# Reading a nanobody interface on CutA

The surface this nanobody covers combines a helix, the loop that follows it and a neighbouring patch of beta strands. It belongs to the divalent-cation tolerance protein CutA from Comamonadaceae. All structures and outcomes here are computed, and none has been checked by experiment.

Target sequence: MEDREQLEILTVTTAVGSRPDAEKLARAVIDARLAACVQLDAGLVSIYRWQGQVCEETEIRLTLKTIPEAEPALRTFLGAQHPYDVPQYTCWRAIASPDYAHWVRGEVVMPAGA

Starting nanobody: EVQLVESGGRLVRTGGSLRLSCAASGFGFIILYMGWFRQAPGKEREVVAAINARDDATWHADFVKGRFTISRDNAKNTVYLQMNSLKPEDTAVYYCAARALSETSHPRGPSLYWGQGTQVTVSS

Folding the sequences together gives this model.
């Protein structure tokens, strides 16, 4: 109860255009210990406007499970590694079950400030 | 277009220090992220450190933790890699990379710009 922050995880989403790019990015994040889990979802269709034209493309969503303390490092890592010019990066805090939150916190390593 | 020019790579002895720099030049762009990558012979290019150009948030790979520090000057278009306690395993070509946004950038297009690389050699 008093350690509500210890039950919080951070969910981060981004998307890329191909399965090889998604797998490469996911493994890079896991190897860097910036997230405990990266989930890949295929079949995403994105419709958006660019320079006056409506574009439609298929994508793969990556959903990362990490901790709030890692957000600045994760955001910076993804900014350097992502294949897109303006990649999606959205995140939200969630309360996780105690066993899951503990696992996530144990897998994430904080290089600067842990 | 963005051009990246690295400098500072040279031969140093084990335990020595070296500072790499990378200047971004050109017009019509905003730097979003800068980083350093390295590639040893026969190995894949790997990320060493990165910095967010807006708030200076950084990330460093575990294999350089405590030894290398990425930083940026106030002009925003030059990034540095301070390399201390160098080991023979740090021998590689070091590349500067930047993500830049311009009017011609497509949200889904590749826009990571690379320098030509600078050689760092650490001798016993």
């Amino acid at each position: 109860m008093e350690d509500r922050e210890q039950l919080e995880i951070l969910t981060v989403t981004t998307a890329v255009g191909s399965r090889p790019d998604a797998e490469k990015l996911a493994r890079a994040v896991i190897d860097a210990r910036l997230a405990a889990c990266v989930q890949l979802d295929a079949g995403l269709v994105s419709i958006y406007r660019w320079q006056g034209q409506v574009c439609e493309e298929t994508e793969i969503r990556l959903t990362l499970k990490t901790i709030p303390e890692a957000e600045p490092a994760l955001r910076t890592f993804l900014g350097a590694q992502h294949p897109y010019d303006v990649p999606q990066y959205t995140c939200w805090r969630a309360i996780a079950s105690p066993d899951y939150a503990h696992w996530v916190r144990g897998e994430v390593v904080m290089p600067a400030g842990a | 277009e963005v051009q990246l020019v690295e400098s500072g790579g040279r031969l140093v002895r084990t335990g020595g220090s070296l500072r790499l720099s990378c200047a971004a030049s050109g017009f019509g762009f905003i730097i979003l992220y800068m980083g350093w990558f390295r590639q040893a012979p026969g190995k894949e290019r790997e990320v060493v450190a990165a910095i967010n150009a807006r708030d200076d948030a950084t990330w460093h790979a575990d294999f350089v933790k405590g030894r290398f520090t990425i930083s940026r000057d106030n002009a925003k278009n030059t990034v540095y890699l301070q390399m201390n306690s160098l080991k023979p395993e740090d021998t590689a070509v070091y590349y500067c990379a930047a993500r830049a946004l311009s009017e011609t950038s497509h949200p889904r297009g590749p826009s990571l710009y690379w320098g030509q690389g600078t050689q760092v050699t650490v001798s016993s």

Numbering is sequential along each chain and follows no antibody scheme. Changes are always in the binder, and each design is compared with the parent sequence, the best one so far. The first parent has no reliably predicted position on CutA.

## Design 1: W59R

The W59R change is predicted to compromise affinity for CutA. It replaces a broad aromatic ring in CDR2, the second binding loop, with a flexible, positively charged side chain. Neither version docks convincingly, so contacts cannot explain the decline.

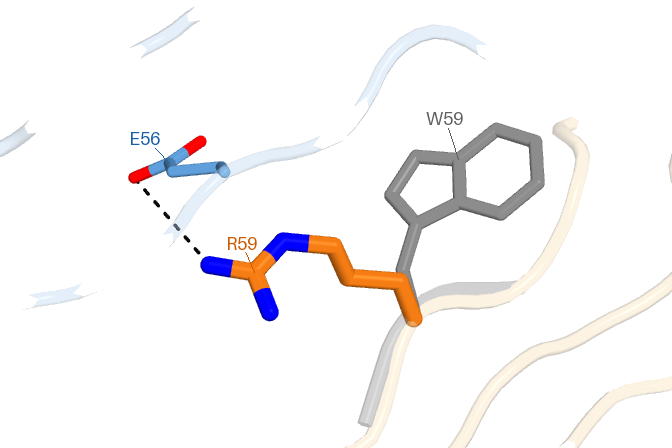
W59R near target E56, with the old binder laid onto the new pose; the old side chain is gray, the new one orange and target residues blue. The close-ups each come from a single predicted structure, whose polar contacts are dashed; only those that persist from model to model count as bonds in the text.

## Design 2: A57Q, T58L and G109V

Carrying A57Q, T58L and G109V, the modelled complex appears less stable than the parent's. CDR2 gains an amide and loses a hydroxyl, while CDR3 trades flexible glycine for branched valine. The binder's placement remains uncertain, and no single change can be blamed.

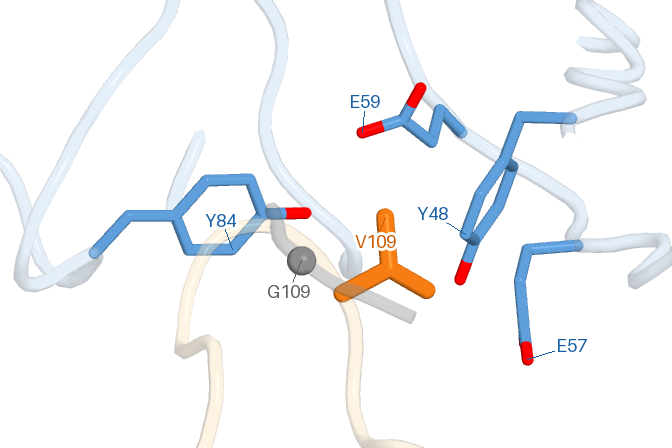
G109V with target Y48, E57, E59 and Y84, the old binder overlaid on the new pose.

## Design 3: I51T, T58S and P107Q

The variant with I51T, T58S and P107Q is expected to bind less strongly than the parent sequence. Both CDR2 changes remove nonpolar bulk, and glutamine lifts proline's restraint on the CDR3 backbone. Without a trustworthy pose, the cause stays open.

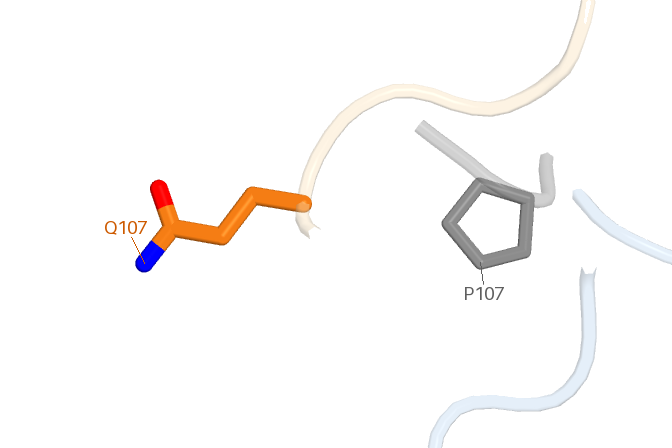
P107Q, with the old binder overlaid on the new pose and no target residue near enough to draw.

## Design 4: R108V

R108V lowers the predicted affinity. A long, charged hydrogen-bond donor in CDR3 becomes short and nonpolar. Arginine's reach or charge may be useful here, though neither model is firm enough to identify a partner.

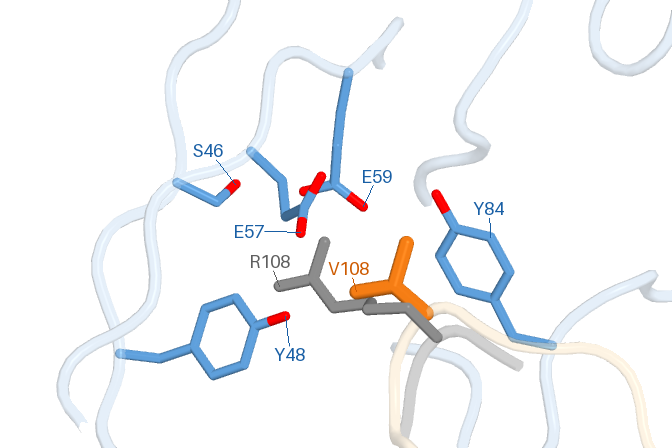
R108V with target S46, Y48, E57, E59 and Y84.

## Design 5: H106N

With H106N, the computed complex looks less stable than the parent's. Asparagine can still form hydrogen bonds but lacks histidine's aromatic ring. The loss of size may matter at this CDR3 position, but there are no dependable contacts to confirm it.

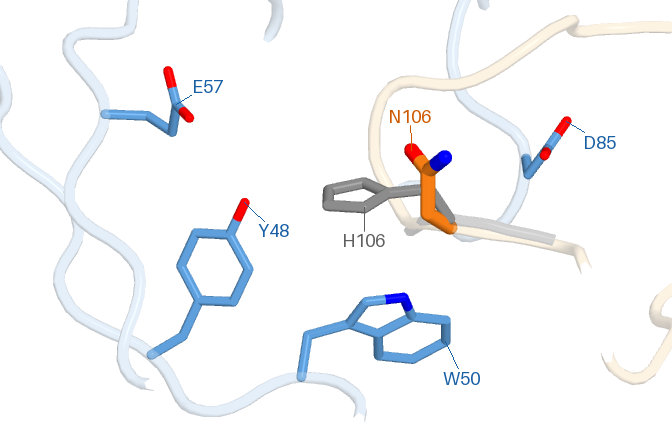
H106N with target Y48, W50, E57 and D85.

## Design 6: P107V

In the prediction, the P107V variant seems to bind less strongly than the parent sequence. Valine keeps this CDR3 position nonpolar, so proline's shape or rigidity may be what is missed. Docking is again unresolved, and the starting nanobody remains the parent.

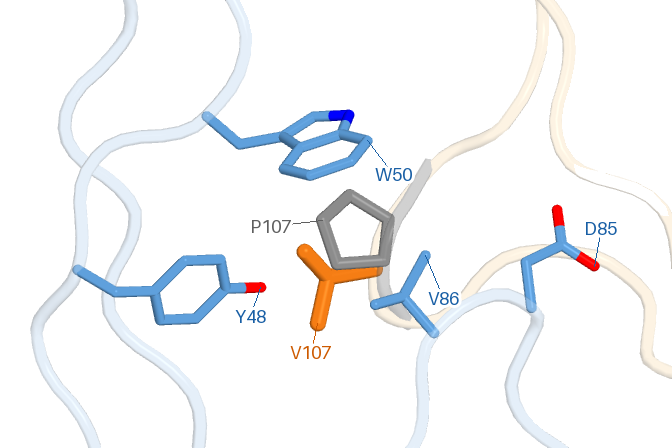
P107V with target Y48, W50, D85 and V86.

## Design 7: M34N and A57V

Together, M34N and A57V greatly boost predicted affinity, and this design becomes the parent sequence. The nanobody now takes a well-defined position on CutA. In CDR2, V57 rests against P72 of the target helix, while N34 in CDR1 only grazes target A80.

Valine offers more nonpolar surface than alanine, a good match for a proline ring. Replacing methionine could also alter how CDR1 sits, so the credit belongs to the pair.

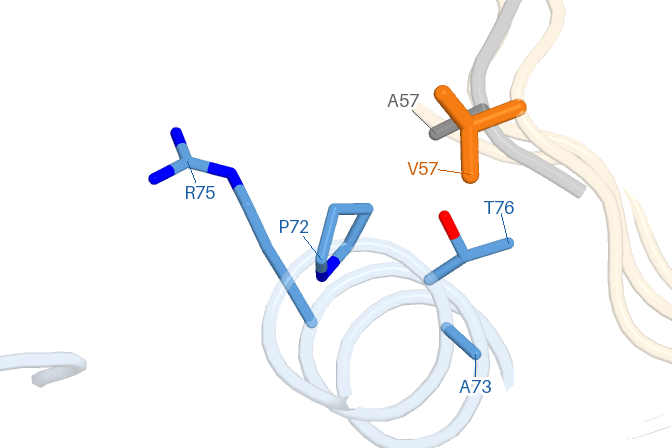
A57V with target P72, A73, R75 and T76.

## Design 8: A50S, V57D and P110W

Carrying A50S, V57D and P110W, the modelled complex appears far less stable than the parent's. In the parent, A50 and V57 of CDR2 lie against target T76 and P72 respectively, and P110 of CDR3 brushes target P83 and D85.

The variant can no longer be placed reliably. Charged aspartate is plausibly a poor partner for target P72, but the polar serine or bulky tryptophan could also contribute.

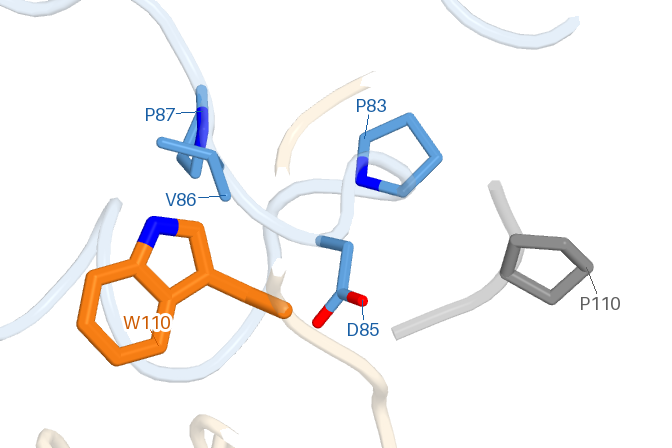
P110W with target P83, D85, V86 and P87, the variant overlaid on the earlier design's pose.

## Design 9: N52D

The N52D variant is predicted to bind more strongly than the parent sequence, and takes its place. In CDR2, asparagine sits against target T76, whereas the similarly sized but negative aspartate forms a salt bridge with target R75.

Charge pairing is a likely contributor, although other contacts shift too. A backbone hydrogen bond appears between binder S105 and target W50, and binder V47 loses its contact with target F77.

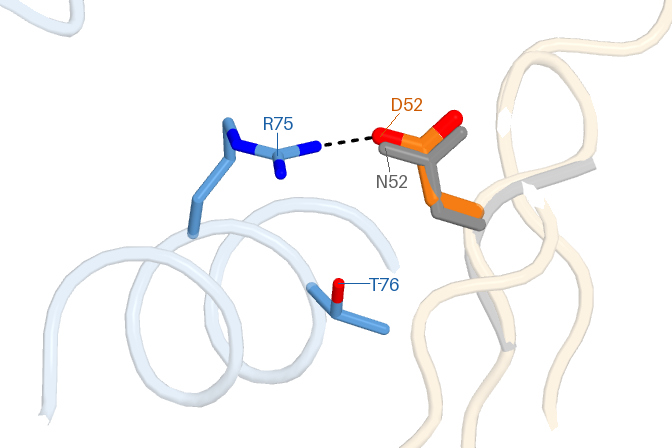
N52D with target R75 and T76.

## Design 10: Y33R

Y33R severely compromises predicted affinity. The parent's CDR1 tyrosine lies across T76, G79 and A80 of the target helix, and with arginine there is no dependable pose. Small residues such as glycine and alanine leave a shallow surface that probably suits a flat ring much better than a flexible, charged chain.

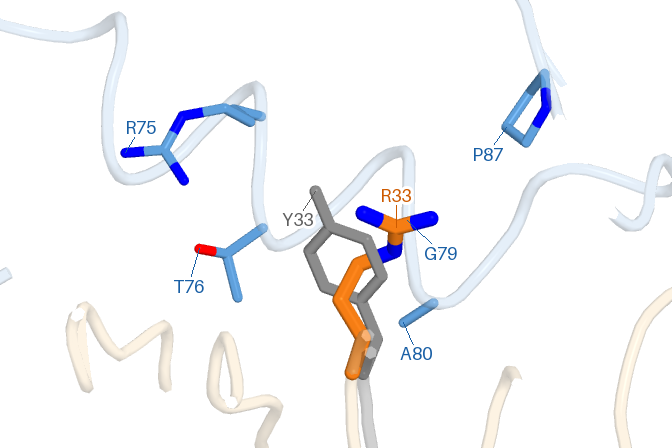
Y33R with target R75, T76, G79, A80 and P87.

## Design 11: A100V

With A100V, the computed complex appears about as stable as the parent's. Either side chain at this CDR3 position only skims target D85, so the extra bulk seems to find little use. The hydrogen bond between binder S105 and target W50 disappears without evident cost. The change is not kept.

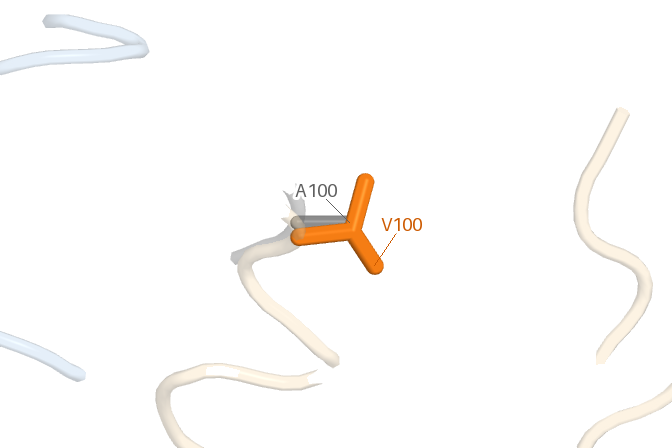
A100V, with no target residue near enough to draw.

## Design 12: H106Y and S111Y

The variant with H106Y and S111Y is expected to bind far less strongly than the parent sequence. In CDR3, Y106 retains histidine's packing against target W50 and its backbone hydrogen bond with target D85. Y111 still meets target P83 but loses serine's hydrogen bond to the backbone of target H82. A backbone hydrogen bond between binder E103 and target Q51 also goes.

A large ring at 111 may fit poorly against the target loop, though this design does not separate the changes.

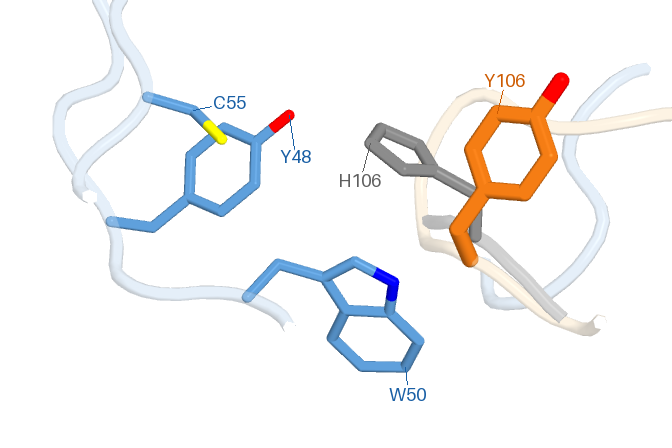
H106Y with target Y48, W50 and C55.

## Design 13: G35Y, A50V and R108N

Combining G35Y, A50V and R108N sharply reduces predicted affinity. In the parent, R108 of CDR3 lies against target E57 and Y84, forms a salt bridge with E57, and hydrogen bonds to Y84 and the backbone of target T58. Short, neutral asparagine is unlikely to do all that.

The other changes add bulk where binder G35 lightly touches target A80 and binder A50 meets target T76. The variant has no settled pose, and any of these changes could be responsible.

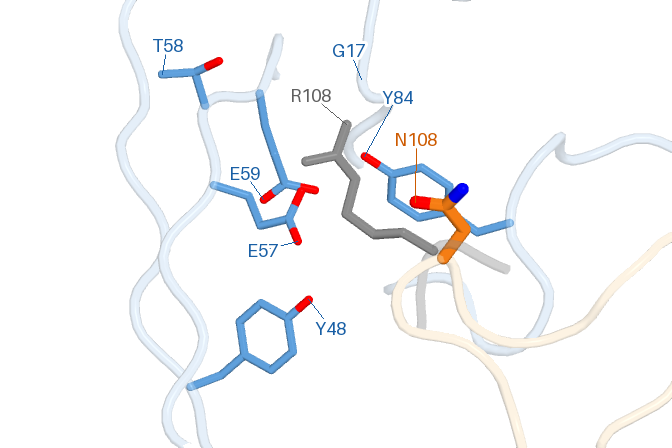
R108N with target G17, Y48, E57, T58, E59 and Y84, the variant overlaid on the earlier design's pose.

## Design 14: D55Q

Carrying D55Q, the modelled complex appears less stable than the parent's. This CDR2 aspartate forms a salt bridge with target R75, which neutral glutamine reduces to a hydrogen bond, suggesting that the charge matters. Binder E103 also loses its hydrogen bond with target Q51.

Binder V47 and W59 gain contacts with target F77 and P111 respectively, and binder R54 no longer sits near the like-charged R75, but these shifts evidently do not compensate.

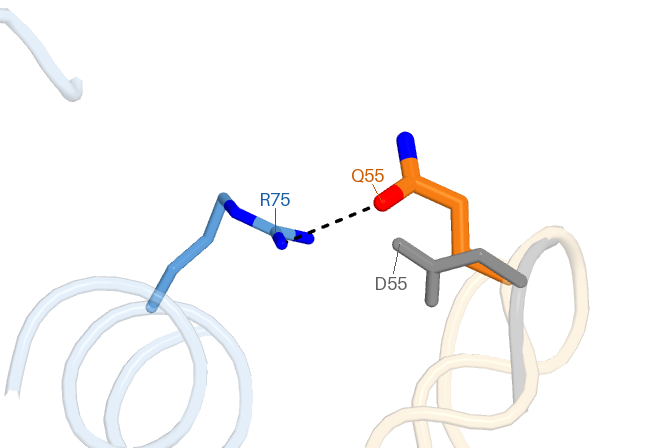
D55Q with target R75.

## Design 15: D52R

The D52R variant is predicted to bind far less strongly than the parent sequence. Where aspartate pairs with target R75, arginine presses a positive charge against it. Binder D55 loses its own salt bridge to R75 as well, so repulsion probably disturbs this part of CDR2.

Binder R54 is no longer close to R75, and binder V47, V57 and K65 gain contacts with target F77, T76 and A112 respectively. None of this rescues the design.

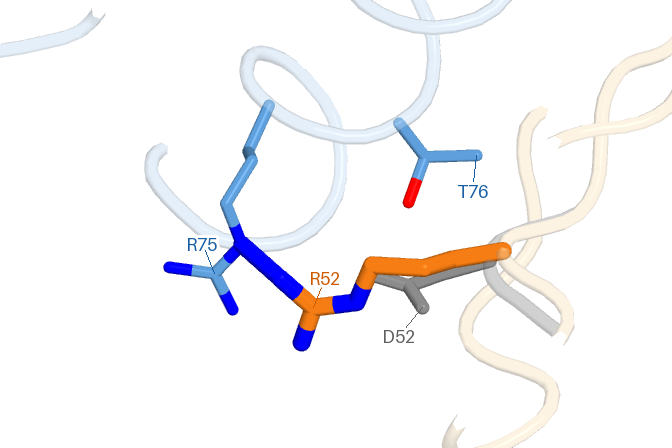
D52R with target R75 and T76.

## Design 16: D56G, S102T and S111G

D56G, S102T and S111G together boost predicted affinity, and all pass into the parent sequence. Positions 56 in CDR2 and 102 in CDR3 make no lasting target contact before or after. At 111, serine's packing against target P83 and hydrogen bond to the H82 backbone give way to a backbone hydrogen bond with target D85.

Glycine may let CDR3 settle differently against the target loop, though the other changes could act through loop shape. Binder E103 and S105 lose hydrogen bonds with target Q51 and W50, so contacts alone do not explain the gain.

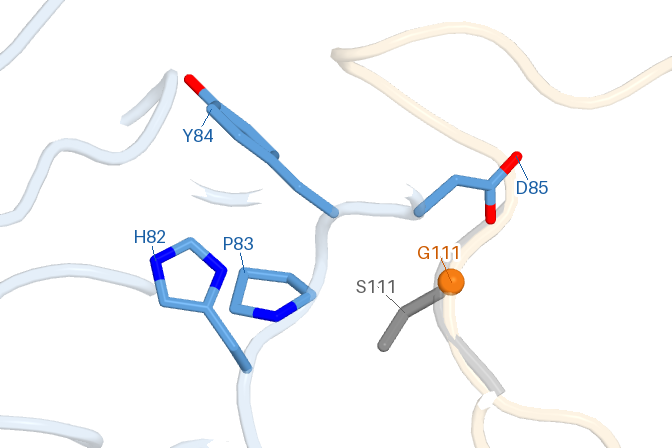
S111G with target H82, P83, Y84 and D85.

## Design 17: T58N and H106R

With T58N and H106R, the computed complex looks about as stable as the parent's. In CDR2, T58 grazes target A73 and T76, and N58 grazes only T76. In CDR3, R106 loses histidine's contact with target Y48 but keeps the W50 packing and the backbone hydrogen bond with D85.

A new hydrogen bond between the backbones of binder G111 and target P83 may offset that loss. Neither change is kept.

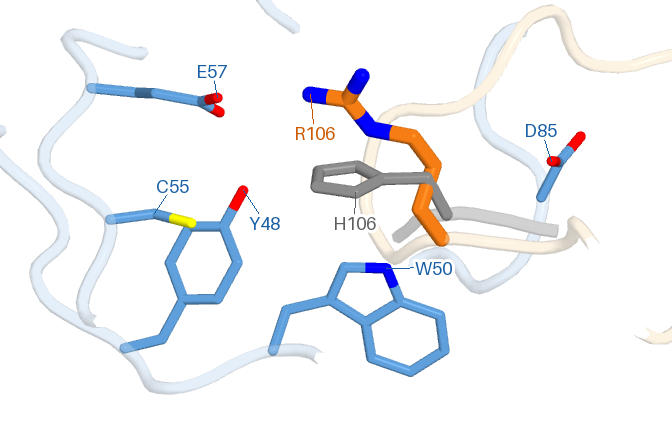
H106R with target Y48, W50, C55, E57 and D85.

## Design 18: D52N and H106Y

The variant with D52N and H106Y is expected to bind about as strongly as the parent sequence, which stays in place. N52 trades the salt bridge with target R75 for contact with T76. Y106 keeps target W50 and D85 but loses Y48. Meanwhile, binder W59 reaches target P111, and the backbones of binder G111 and target P83 form a hydrogen bond.

Those gains may cover for the missing charge. Tyrosine's apparent acceptability at 106 also points to S111Y as the likelier problem in design 12, although the backgrounds differ.

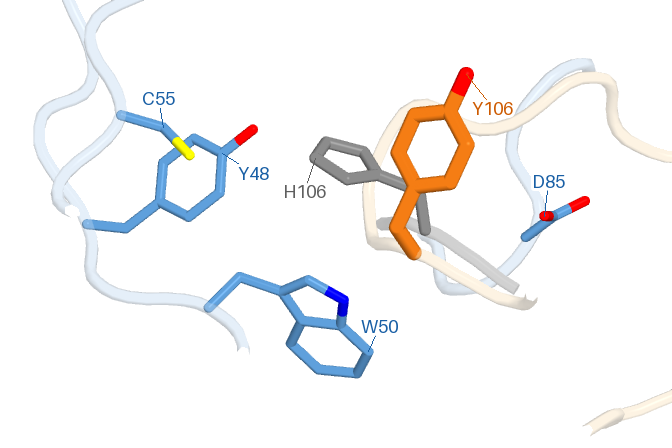
H106Y with target Y48, W50, C55 and D85.

## What CutA wants from a binder

Design 16 is the best overall, with a confidently predicted interface that ranks far above the start. It carries M34N, N52D, D56G, A57V, S102T and S111G.

Final nanobody: EVQLVESGGRLVRTGGSLRLSCAASGFGFIILYNGWFRQAPGKEREVVAAIDARDGVTWHADFVKGRFTISRDNAKNTVYLQMNSLKPEDTAVYYCAARALTETSHPRGPGLYWGQGTQVTVSS

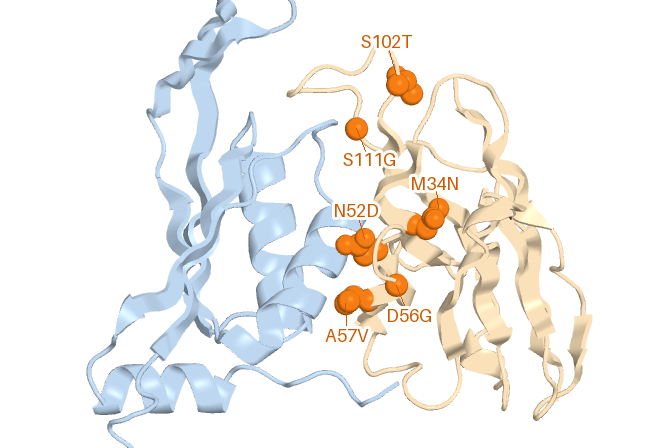
The final complex, with CutA pale blue, the nanobody pale orange and side chains that differ from the start as orange spheres.

Along the target helix, the predictions favor aromatic and compact nonpolar side chains. Binder Y33 covers target T76, G79 and A80, and binder W59 meets target A32, L34 and F77. The smaller A50 and V57 of the binder fit against target T76 and P72, while its F37, V47 and L112 gather around target Q81. Near target R75, negative charge is favored at binder positions 55 and 52, although asparagine at 52 can be accommodated.

Across the target's loop and strands, the models rely on CDR3. Binder R99 hydrogen bonds to the target backbone at G79, H82 and Y84, and binder R108 engages target E57 and Y84. Binder P107 sits against target Y48 and W50, with a backbone hydrogen bond to V86. Position 106 appears to accept histidine, arginine or tyrosine, all large enough to lie against target W50, while the better designs keep 111 small.

The predictions argue against arginine at binder positions 33, 52 or 59, and against giving up D55, P107 or R108. Aspartate at 57 and a bulky ring at 111 also look worth avoiding, though each appears only alongside other changes.